The target is a Cro/Cl family transcriptional regulator from Gammaproteobacteria.

Target sequence: MSPIEVAVKAVGSQAALARELGVSAPFVSQMVSGVKNVPPGLCRAIEALTGGEVTAEQLRPDVFERVATESAA

Starting nanobody, numbered sequentially along the chain: QVKLEESGGGLVQAGGSLRLSCAASGSLSSYVSMGWFRQAPGKEREFVADILFARDSTYYADSVKGRFTIYRDNYKNTVYLQMNSLKPEDTAVYYCNAVYRSDDDDYWGQGTQVTVSS

A model of the two together, with the target as the first chain:
Amino acid sequence: MSPIEVAVKAVGSQAALARELGVSAPFVSQMVSGVKNVPPGLCRAIEALTGGEVTAEQLRPDVFERVATESAA
Amino acid sequence: QVKLEESGGGLVQAGGSLRLSCAASGSLSSYVSMGWFRQAPGKEREFVADILFARDSTYYADSVKGRFTIYRDNYKNTVYLQMNSLKPEDTAVYYCNAVYRSDDDDYWGQGTQVTVSS
Repeated sequence: MSPIEVAVKAVGSQAALARELGVSAPFVSQMVSGVKNVPPGLCRAIEALTGGEVTAEQLRPDVFERVATESAA
Repeated sequence: QVKLEESGGGLVQAGGSLRLSCAASGSLSSYVSMGWFRQAPGKEREFVADILFARDSTYYADSVKGRFTIYRDNYKNTVYLQMNSLKPEDTAVYYCNAVYRSDDDDYWGQGTQVTVSS
């Protein structure tokens, strides 16, 4: 299950997440399906909405680069 | 046609203040969010602060809470980062990031250098 799918479940629905973020429901659906990436500017909002269940680093590791388990880049 | 124009960076002594500005092309109502990231030489980019416009919610990195304040001016279509009690570890290039509503994509400014001397 992708981080954005976990976030949708944590908030309750795709429609609920769209309302909380101020984006369209189709955009949330596109993020869930993998057609669109999660914008970096939404990652902290999503993290906060999920109470930290999903982190910005999980949503966009290429932008946040926080995890140093095996690689640093 | 999203254009983000950053300003306000510079050299300041520890304990000082700076205000960064990110002027957006067009109305702020055309954006989902705007905020700031920073990157010091040889370090990973890190989140600083942002505003989610739909809820008027602000989010801050723990390292800047209580010292930095993000706010907007809808009249000037600009988001500001007021940085108080600056420390040498705040030295970095600060980048504006915005999520644009019509294409649901994000945009980055060119970066503005903030240098805090001890």

All structures and binding changes here are computed predictions, not measurements.

## Variant 1: position 59

The mutation p.Tyr59Asn replaces a CDR2 ring that rests on the target's helical Ala45 and Ala48. The variant is predicted to associate as readily as the incumbent, the starting design, which stays. Asn59 lies against target Arg44 instead, and binder Arg55 reaches target Leu49, perhaps offsetting the lost packing.

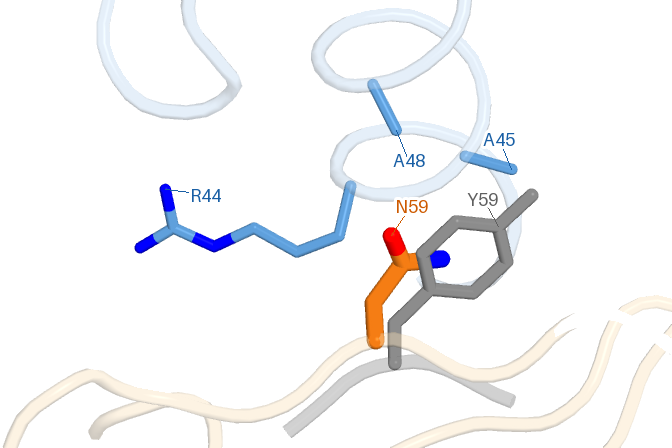
The p.Tyr59Asn site beside target Arg44, Ala45 and Ala48, with the old side chain gray, the new one orange and target residues blue. Only one of the repeated predictions is pictured each time, with dashes for its possible hydrogen bonds; only those that persist from model to model count as bonds in the text.

## Variant 2: position 55

In CDR2, p.Arg55Gly removes a side chain that packs and forms a salt bridge with target Glu20. Predicted affinity is lower than the incumbent's, and the mutation is dropped. Gly55 makes no lasting contact, and binder Ser33 loses its hydrogen bond to target Gly41. The missing charge pair is the likely cost.

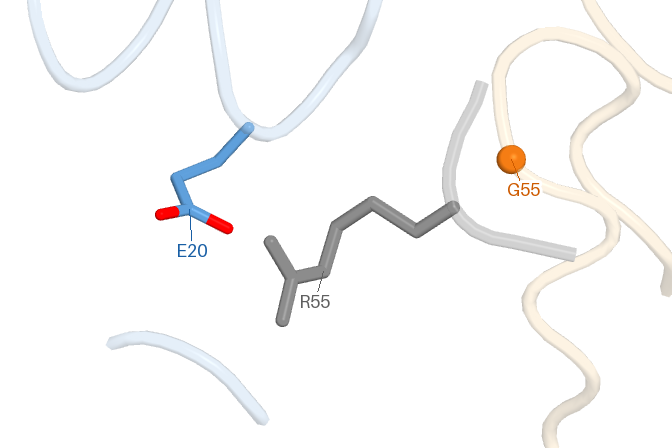
The p.Arg55Gly site with target Glu20.

## Variant 3: position 106

The mutation p.Asp106Ser shortens a CDR3 residue lying against target Pro40. The modeled complex suggests essentially unchanged binding, so the incumbent stands. Ser106 only grazes the proline, implying that the original contact contributes little.

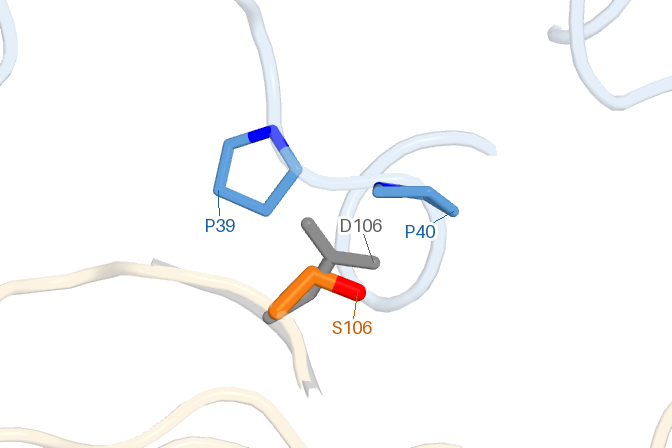
The p.Asp106Ser site with target Pro39 and Pro40.

## Variant 4: positions 52, 59 and 104

Here p.Leu52Phe, p.Tyr59Trp and p.Asp104Met alter residues touching target Leu21, the Ala45/Ala48 pair and Phe27, respectively. Computed affinity sinks below the incumbent's, and none is kept. Phe52 moves to target Leu42 and Ala45, Trp59 retains both alanines, and Met104 touches Phe27 and Lys36. Binder Val32 and Arg101 lose target Val23 and Gly22, so the added bulk may unseat neighboring contacts.

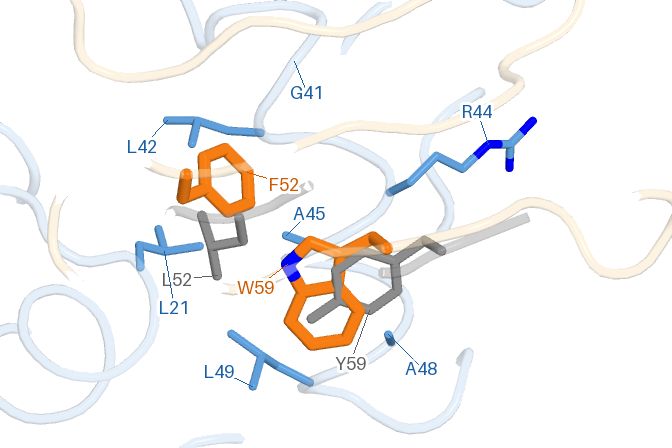
The p.Leu52Phe and p.Tyr59Trp sites with target residues including Leu21, Leu42, Ala45 and Ala48.

## Variant 5: position 104

The mutation p.Asp104Tyr replaces the CDR3 carboxylate beside target Phe27. This variant is predicted to associate more readily and becomes the incumbent. Tyr104 packs against target Val23 and Phe27 and hydrogen-bonds to the Ser24 backbone. An aromatic ring with a polar tip plausibly suits this nonpolar patch better than a charge. Elsewhere, binder Leu52 gains target Leu42, while Ser33 loses its bond to target Gly41.

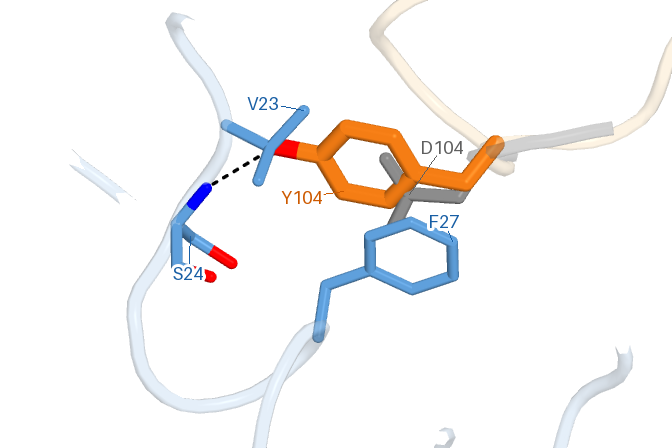
The p.Asp104Tyr site with target Val23, Ser24 and Phe27.

## Variant 6: positions 33 and 104

In CDR1, p.Ser33Arg enlarges a residue that skims target Gly41, while p.Tyr104Phe removes the hydroxyl from the ring at target Val23, Ser24 and Phe27. Predicted affinity is far lower, and the incumbent remains. No reliable binding geometry emerges. Crowding by arginine or loss of the hydrogen bond could be responsible.

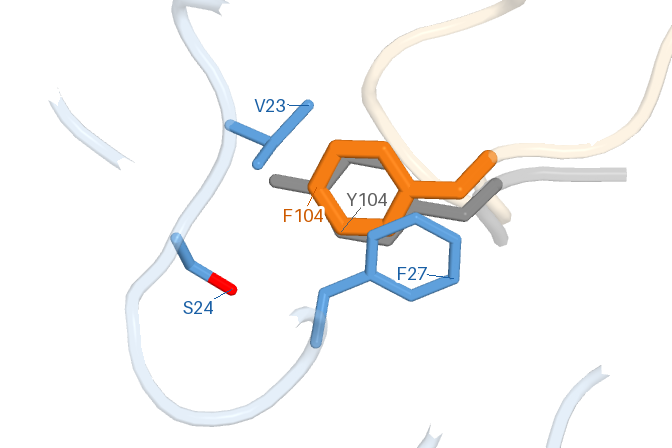
The p.Tyr104Phe site with target Val23, Ser24 and Phe27.

## Variant 7: positions 50 and 97

The mutations p.Asp50Tyr in CDR2 and p.Asn97Arg in CDR3 enlarge two residues in slight contact with target Gly41. The modeled complex suggests much looser binding, and both are discarded. Tyr50 packs on and hydrogen-bonds to Gly41, and Arg97 meets target Pro40. However, binder Asp103 and Asp105 lose their bonds to target Lys36, as though central bulk displaces CDR3.

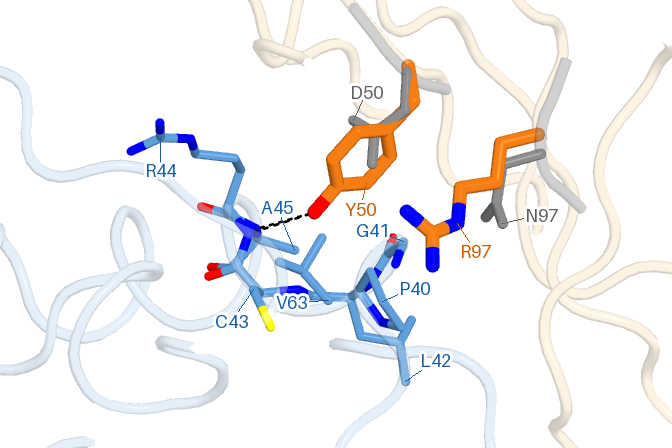
The p.Asp50Tyr and p.Asn97Arg sites with target residues including Pro40 and Gly41.

## Variant 8: positions 55 and 104

Here p.Arg55Met removes the charge paired with target Glu20, and p.Tyr104Arg replaces the ring at target Val23, Ser24 and Phe27. Expected affinity falls far below that of the incumbent, which stays. The binder shifts, neither new residue holds a contact, and its Asp105 loses target Lys36. Two anchors seem to have gone together.

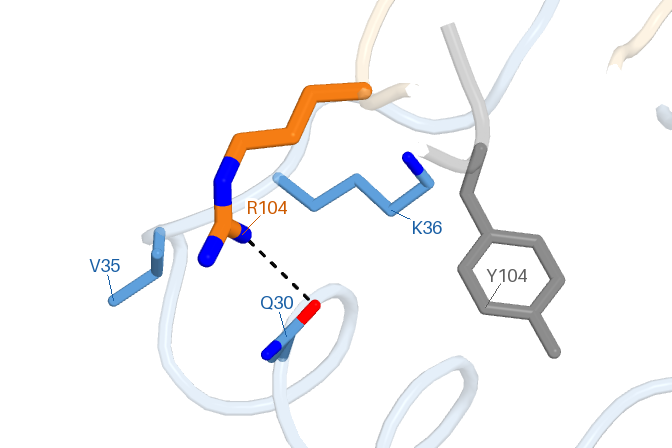
The p.Tyr104Arg site with target Gln30, Val35 and Lys36, with the old binder superimposed on the new pose.

## Variant 9: positions 54, 55 and 59

Three CDR2 mutations, p.Ala54Pro, p.Arg55Trp and p.Tyr59Asp, alter a glancing contact with target Gly22, the Glu20 salt bridge, and packing on Arg44, Ala45 and Ala48. The variant is predicted to associate far less readily and is set aside. Asp59 forms a salt bridge with target Arg44, but Pro54 and Trp55 find no stable partner. The new pair apparently cannot offset the losses, and proline may also constrain the loop.

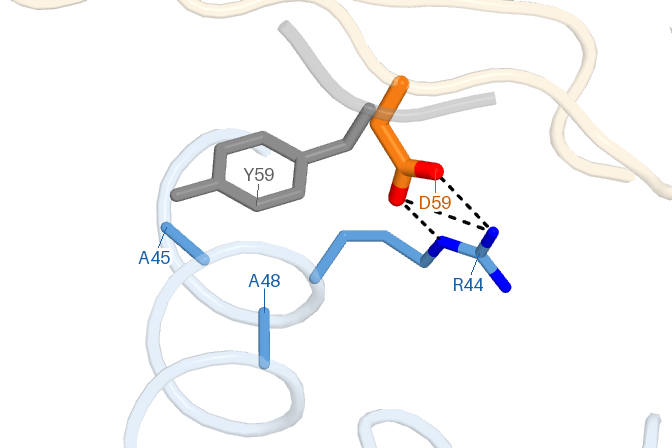
The p.Tyr59Asp site with target Arg44, Ala45 and Ala48.

## Variant 10: position 99

The mutation p.Val99Asp puts a charge on a CDR3 residue that touches target Pro39. Predicted affinity is much lower, leaving the incumbent in place. Asp99 keeps Pro39 and hydrogen-bonds to the target's Gly41 backbone, but the binder shifts: Phe47, Arg55 and Tyr104 lose target Phe64, Glu20 and Val23, respectively. In this background, accommodating the carboxylate seems to cost more than its bond returns.

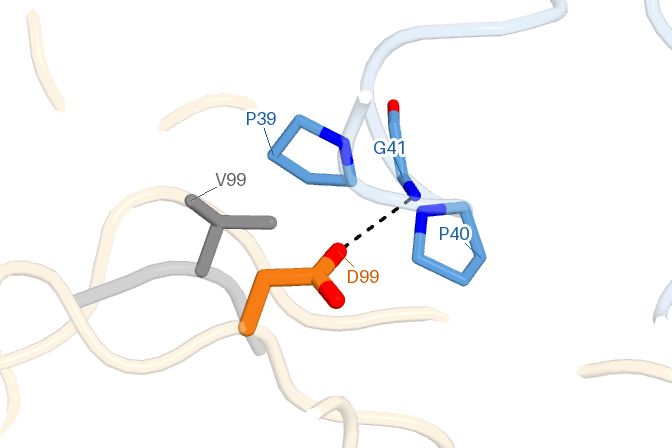
The p.Val99Asp site with target Pro39, Pro40 and Gly41.

## Variant 11: positions 32, 52 and 104

The mutations p.Val32Ser, p.Leu52Pro and p.Tyr104Phe change residues touching, respectively, target Val23; Leu21, Leu42 and Ala45; and Val23, Ser24 and Phe27. The modeled complex suggests greatly weakened binding, so none is retained. The binder cannot be placed with confidence. Reduced nonpolar coverage is a possible cause, though the three effects are inseparable.

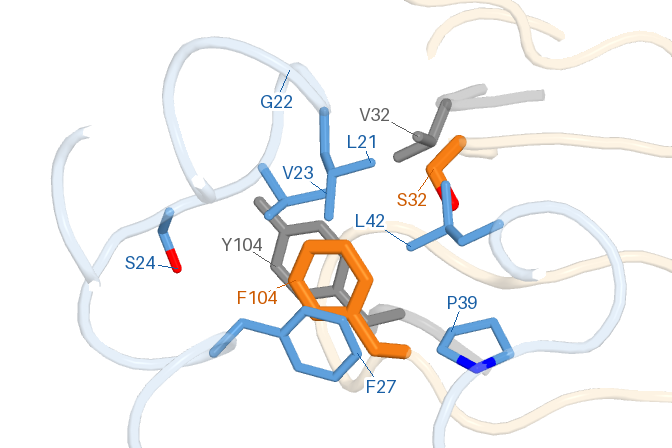
The p.Tyr104Phe and p.Val32Ser sites with target residues including Val23, Ser24 and Phe27.

## Variant 12: positions 57 and 59

In CDR2, p.Ser57Arg lengthens a residue with no steady partner, and p.Tyr59His shrinks the ring on target Arg44, Ala45 and Ala48. Computed affinity rises, making this the incumbent. Arg57 joins Arg55 in pairing with target Glu20, while His59 keeps Arg44 and Ala45. Binder Ser33 and Asp106 also hydrogen-bond to target Gly41, though Leu52 loses some packing. The added salt bridge is a plausible contributor, but neither mutation is tested alone.

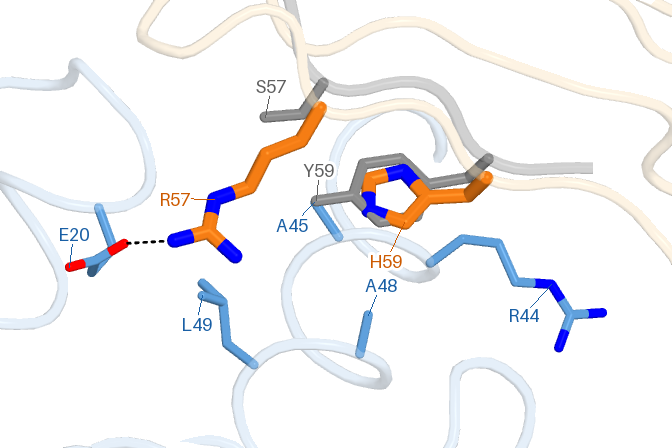
The p.Tyr59His and p.Ser57Arg sites with target residues including Glu20, Arg44 and Ala45.

## Variant 13: positions 52 and 104

Here p.Leu52Tyr enlarges the residue on target Leu21, and p.Tyr104His changes the ring at target Val23, Ser24 and Phe27. The variant is predicted to associate much less readily than the incumbent, which stays. Its placement is uncertain. Tyrosine may crowd the Leu21 patch, or histidine may cover Phe27 poorly.

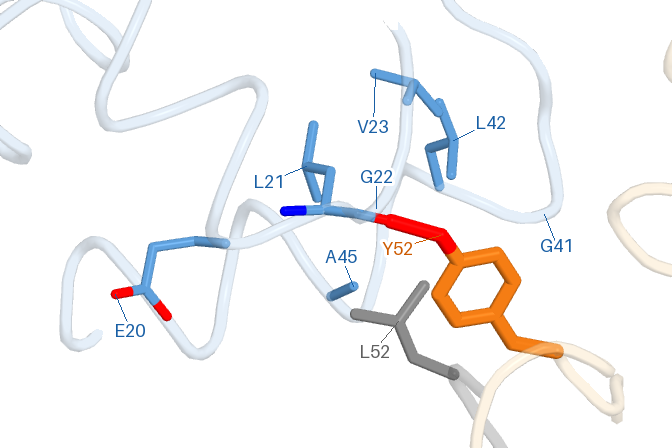
The p.Leu52Tyr site with target residues including Leu21, Leu42 and Ala45.

## Variant 14: positions 52, 101 and 106

The mutations p.Leu52Tyr, p.Arg101Leu and p.Asp106Lys replace residues that touch target Leu21, hydrogen-bond to Gly22, and contact Pro39 through Gly41, respectively. Predicted affinity is far lower, and all are dropped. Again no dependable complex emerges. Tyr52 is shared with the previous variant, but lost hydrogen bonds or the reversed charge could equally matter.

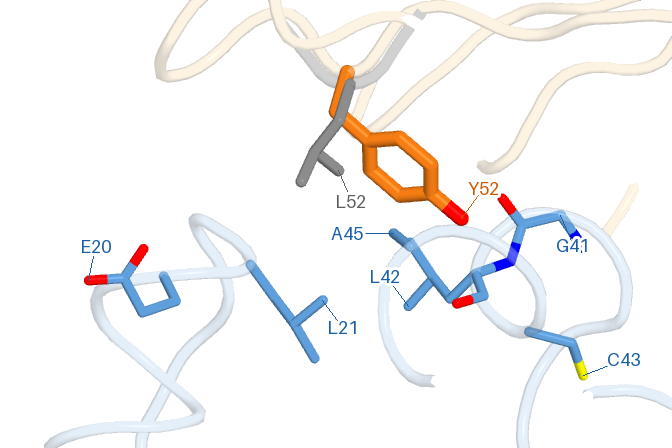
The p.Leu52Tyr site with target residues including Leu21 and Leu42, with the variant superimposed on the earlier design's pose.

## Variant 15: positions 33, 99 and 106

Here p.Ser33Ala, p.Val99Asp and p.Asp106Glu converge on target Gly41. Ser33 and Asp106 hydrogen-bond to its backbone, Val99 packs on it and Pro39, and Asp106 also touches Pro39 and Pro40. The modeled complex suggests tighter binding, and this variant becomes the incumbent.

Ala33 packs on Gly41, Asp99 takes over the hydrogen bonding, and the longer Glu106 forms a salt bridge with target Arg60. Framework Glu46 also pairs with target Arg66. Since p.Val99Asp alone is predicted to weaken an earlier incumbent, its effect evidently depends on context, perhaps on its neighbors vacating the Gly41 backbone.

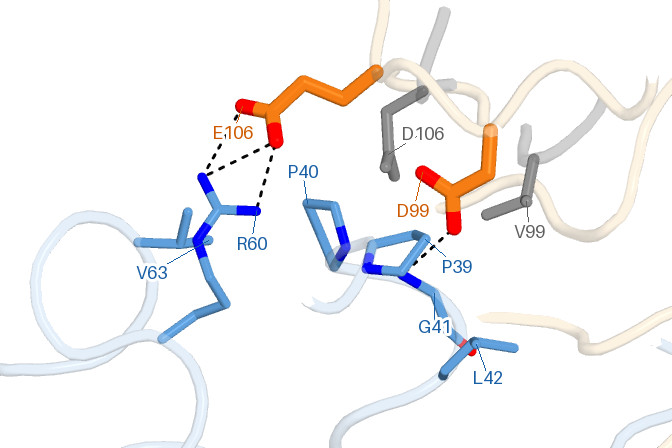
The p.Val99Asp and p.Asp106Glu sites with target residues including Pro39, Pro40, Gly41 and Arg60.

## Variant 16: positions 57, 101 and 104

The mutations p.Arg57Tyr, p.Arg101Glu and p.Tyr104Ile replace the partners of target Glu20, Gly22 and the Val23/Ser24/Phe27 patch, respectively. Expected affinity sinks far below the incumbent's, and none is kept. All three new residues merely brush the target, Ile104 now near Val35 through Asn37. Binder Arg55 and Glu46 also lose their salt bridges, suggesting a broadly loosened interface.

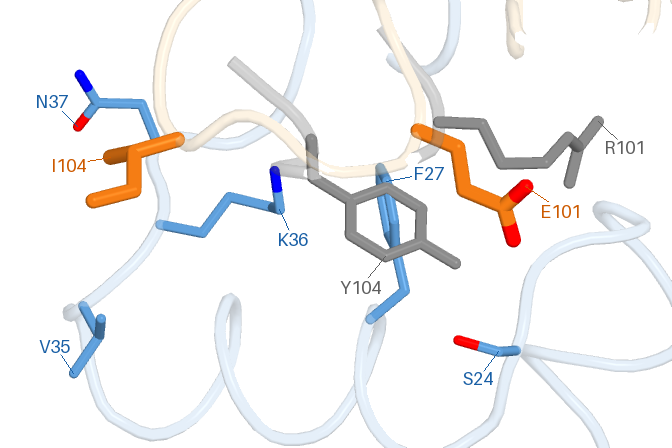
The p.Tyr104Ile and p.Arg101Glu sites with target residues including Phe27, Val35 and Lys36, with the old binder superimposed on the new pose.

## Variant 17: positions 52, 57 and 104

Here p.Leu52Met, p.Arg57Lys and p.Tyr104Arg alter the contacts with target Leu21, Glu20 and the Phe27 patch. The variant is predicted to associate less readily, so the incumbent holds. Met52 adds target Leu42 and Ala45, while Arg104 moves to Val35 and Lys36 and forms a backbone hydrogen bond with Asn37. Lys57, despite its charge, has no steady partner, and binder Arg55 and Glu46 lose their salt bridges. The new contacts seemingly fall short of replacing the old.

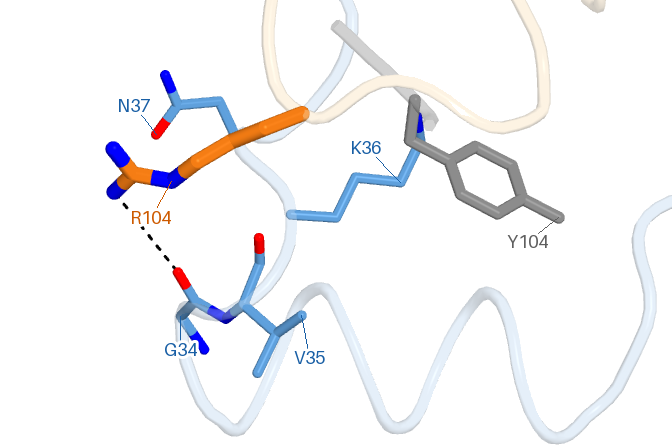
The p.Tyr104Arg site with target Gly34 through Asn37, with the old binder superimposed on the new pose.

## Variant 18: positions 59, 99 and 104

The mutations p.His59Phe, p.Asp99Trp and p.Tyr104Ile replace residues at target Arg44/Ala45, Pro39/Gly41 and the Phe27 patch, respectively. Predicted affinity is much lower, and the incumbent is retained. No credible binding arrangement is found. Tryptophan may be too large beside Gly41, and neither it nor isoleucine is likely to preserve the old hydrogen bonds.

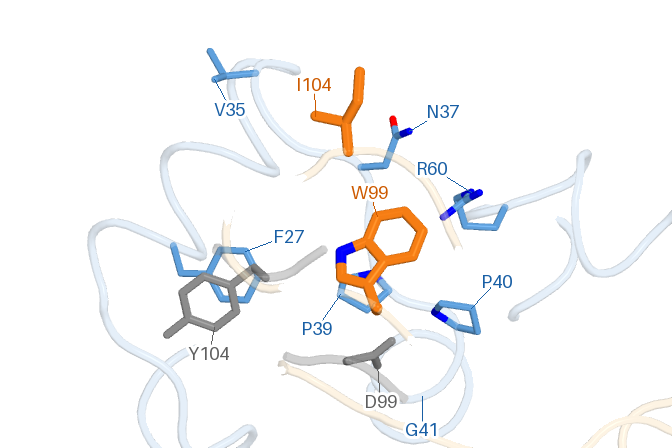
The p.Asp99Trp and p.Tyr104Ile sites with target residues including Phe27, Pro39 and Gly41.

## What the predictions favor

The best design is variant 15, carrying p.Ser33Ala, p.Ser57Arg, p.Tyr59His, p.Val99Asp, p.Asp104Tyr and p.Asp106Glu. Its interface is confidently modeled, and its predicted binding is far stronger than the starting design's.

Final sequence: QVKLEESGGGLVQAGGSLRLSCAASGSLSSYVAMGWFRQAPGKEREFVADILFARDRTHYADSVKGRFTIYRDNYKNTVYLQMNSLKPEDTAVYYCNADYRSDYDEYWGQGTQVTVSS

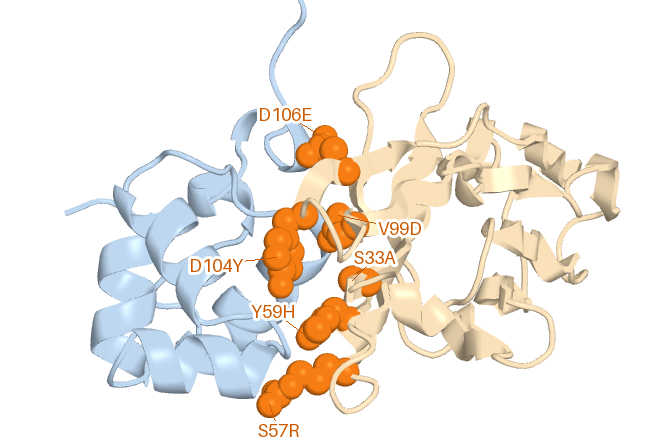
The final complex, with the target pale blue, the binder pale orange and side chains that differ from the start as orange spheres.

The predictions favor tyrosine at binder position 104, covering target Val23 and Phe27 and bonding to the Ser24 backbone. This is the only gain isolated to one mutation. They also favor aliphatic Val32 and Leu52 against target Val23 and Leu21, with framework Phe37 and Phe47 against target Phe64. Position 59 is more tolerant, accepting tyrosine, asparagine or histidine.

Charges are best matched locally: binder arginines at 55 and 57 for target Glu20, and glutamates at 106 and 46 for target Arg60 and Arg66. Binder Arg101 and Asp103 add hydrogen bonds to target Gly22 and Lys36. Around target Pro39 through Gly41, the favored arrangement is compact Ala33 and Asp99 together with Glu106.

The changes to avoid are removing Arg55 and introducing Asp99 alone. With less certainty, since they appear only in combinations, the predictions also disfavor replacing Tyr104, placing aromatics or proline at 52, and crowding target Gly41 with large side chains.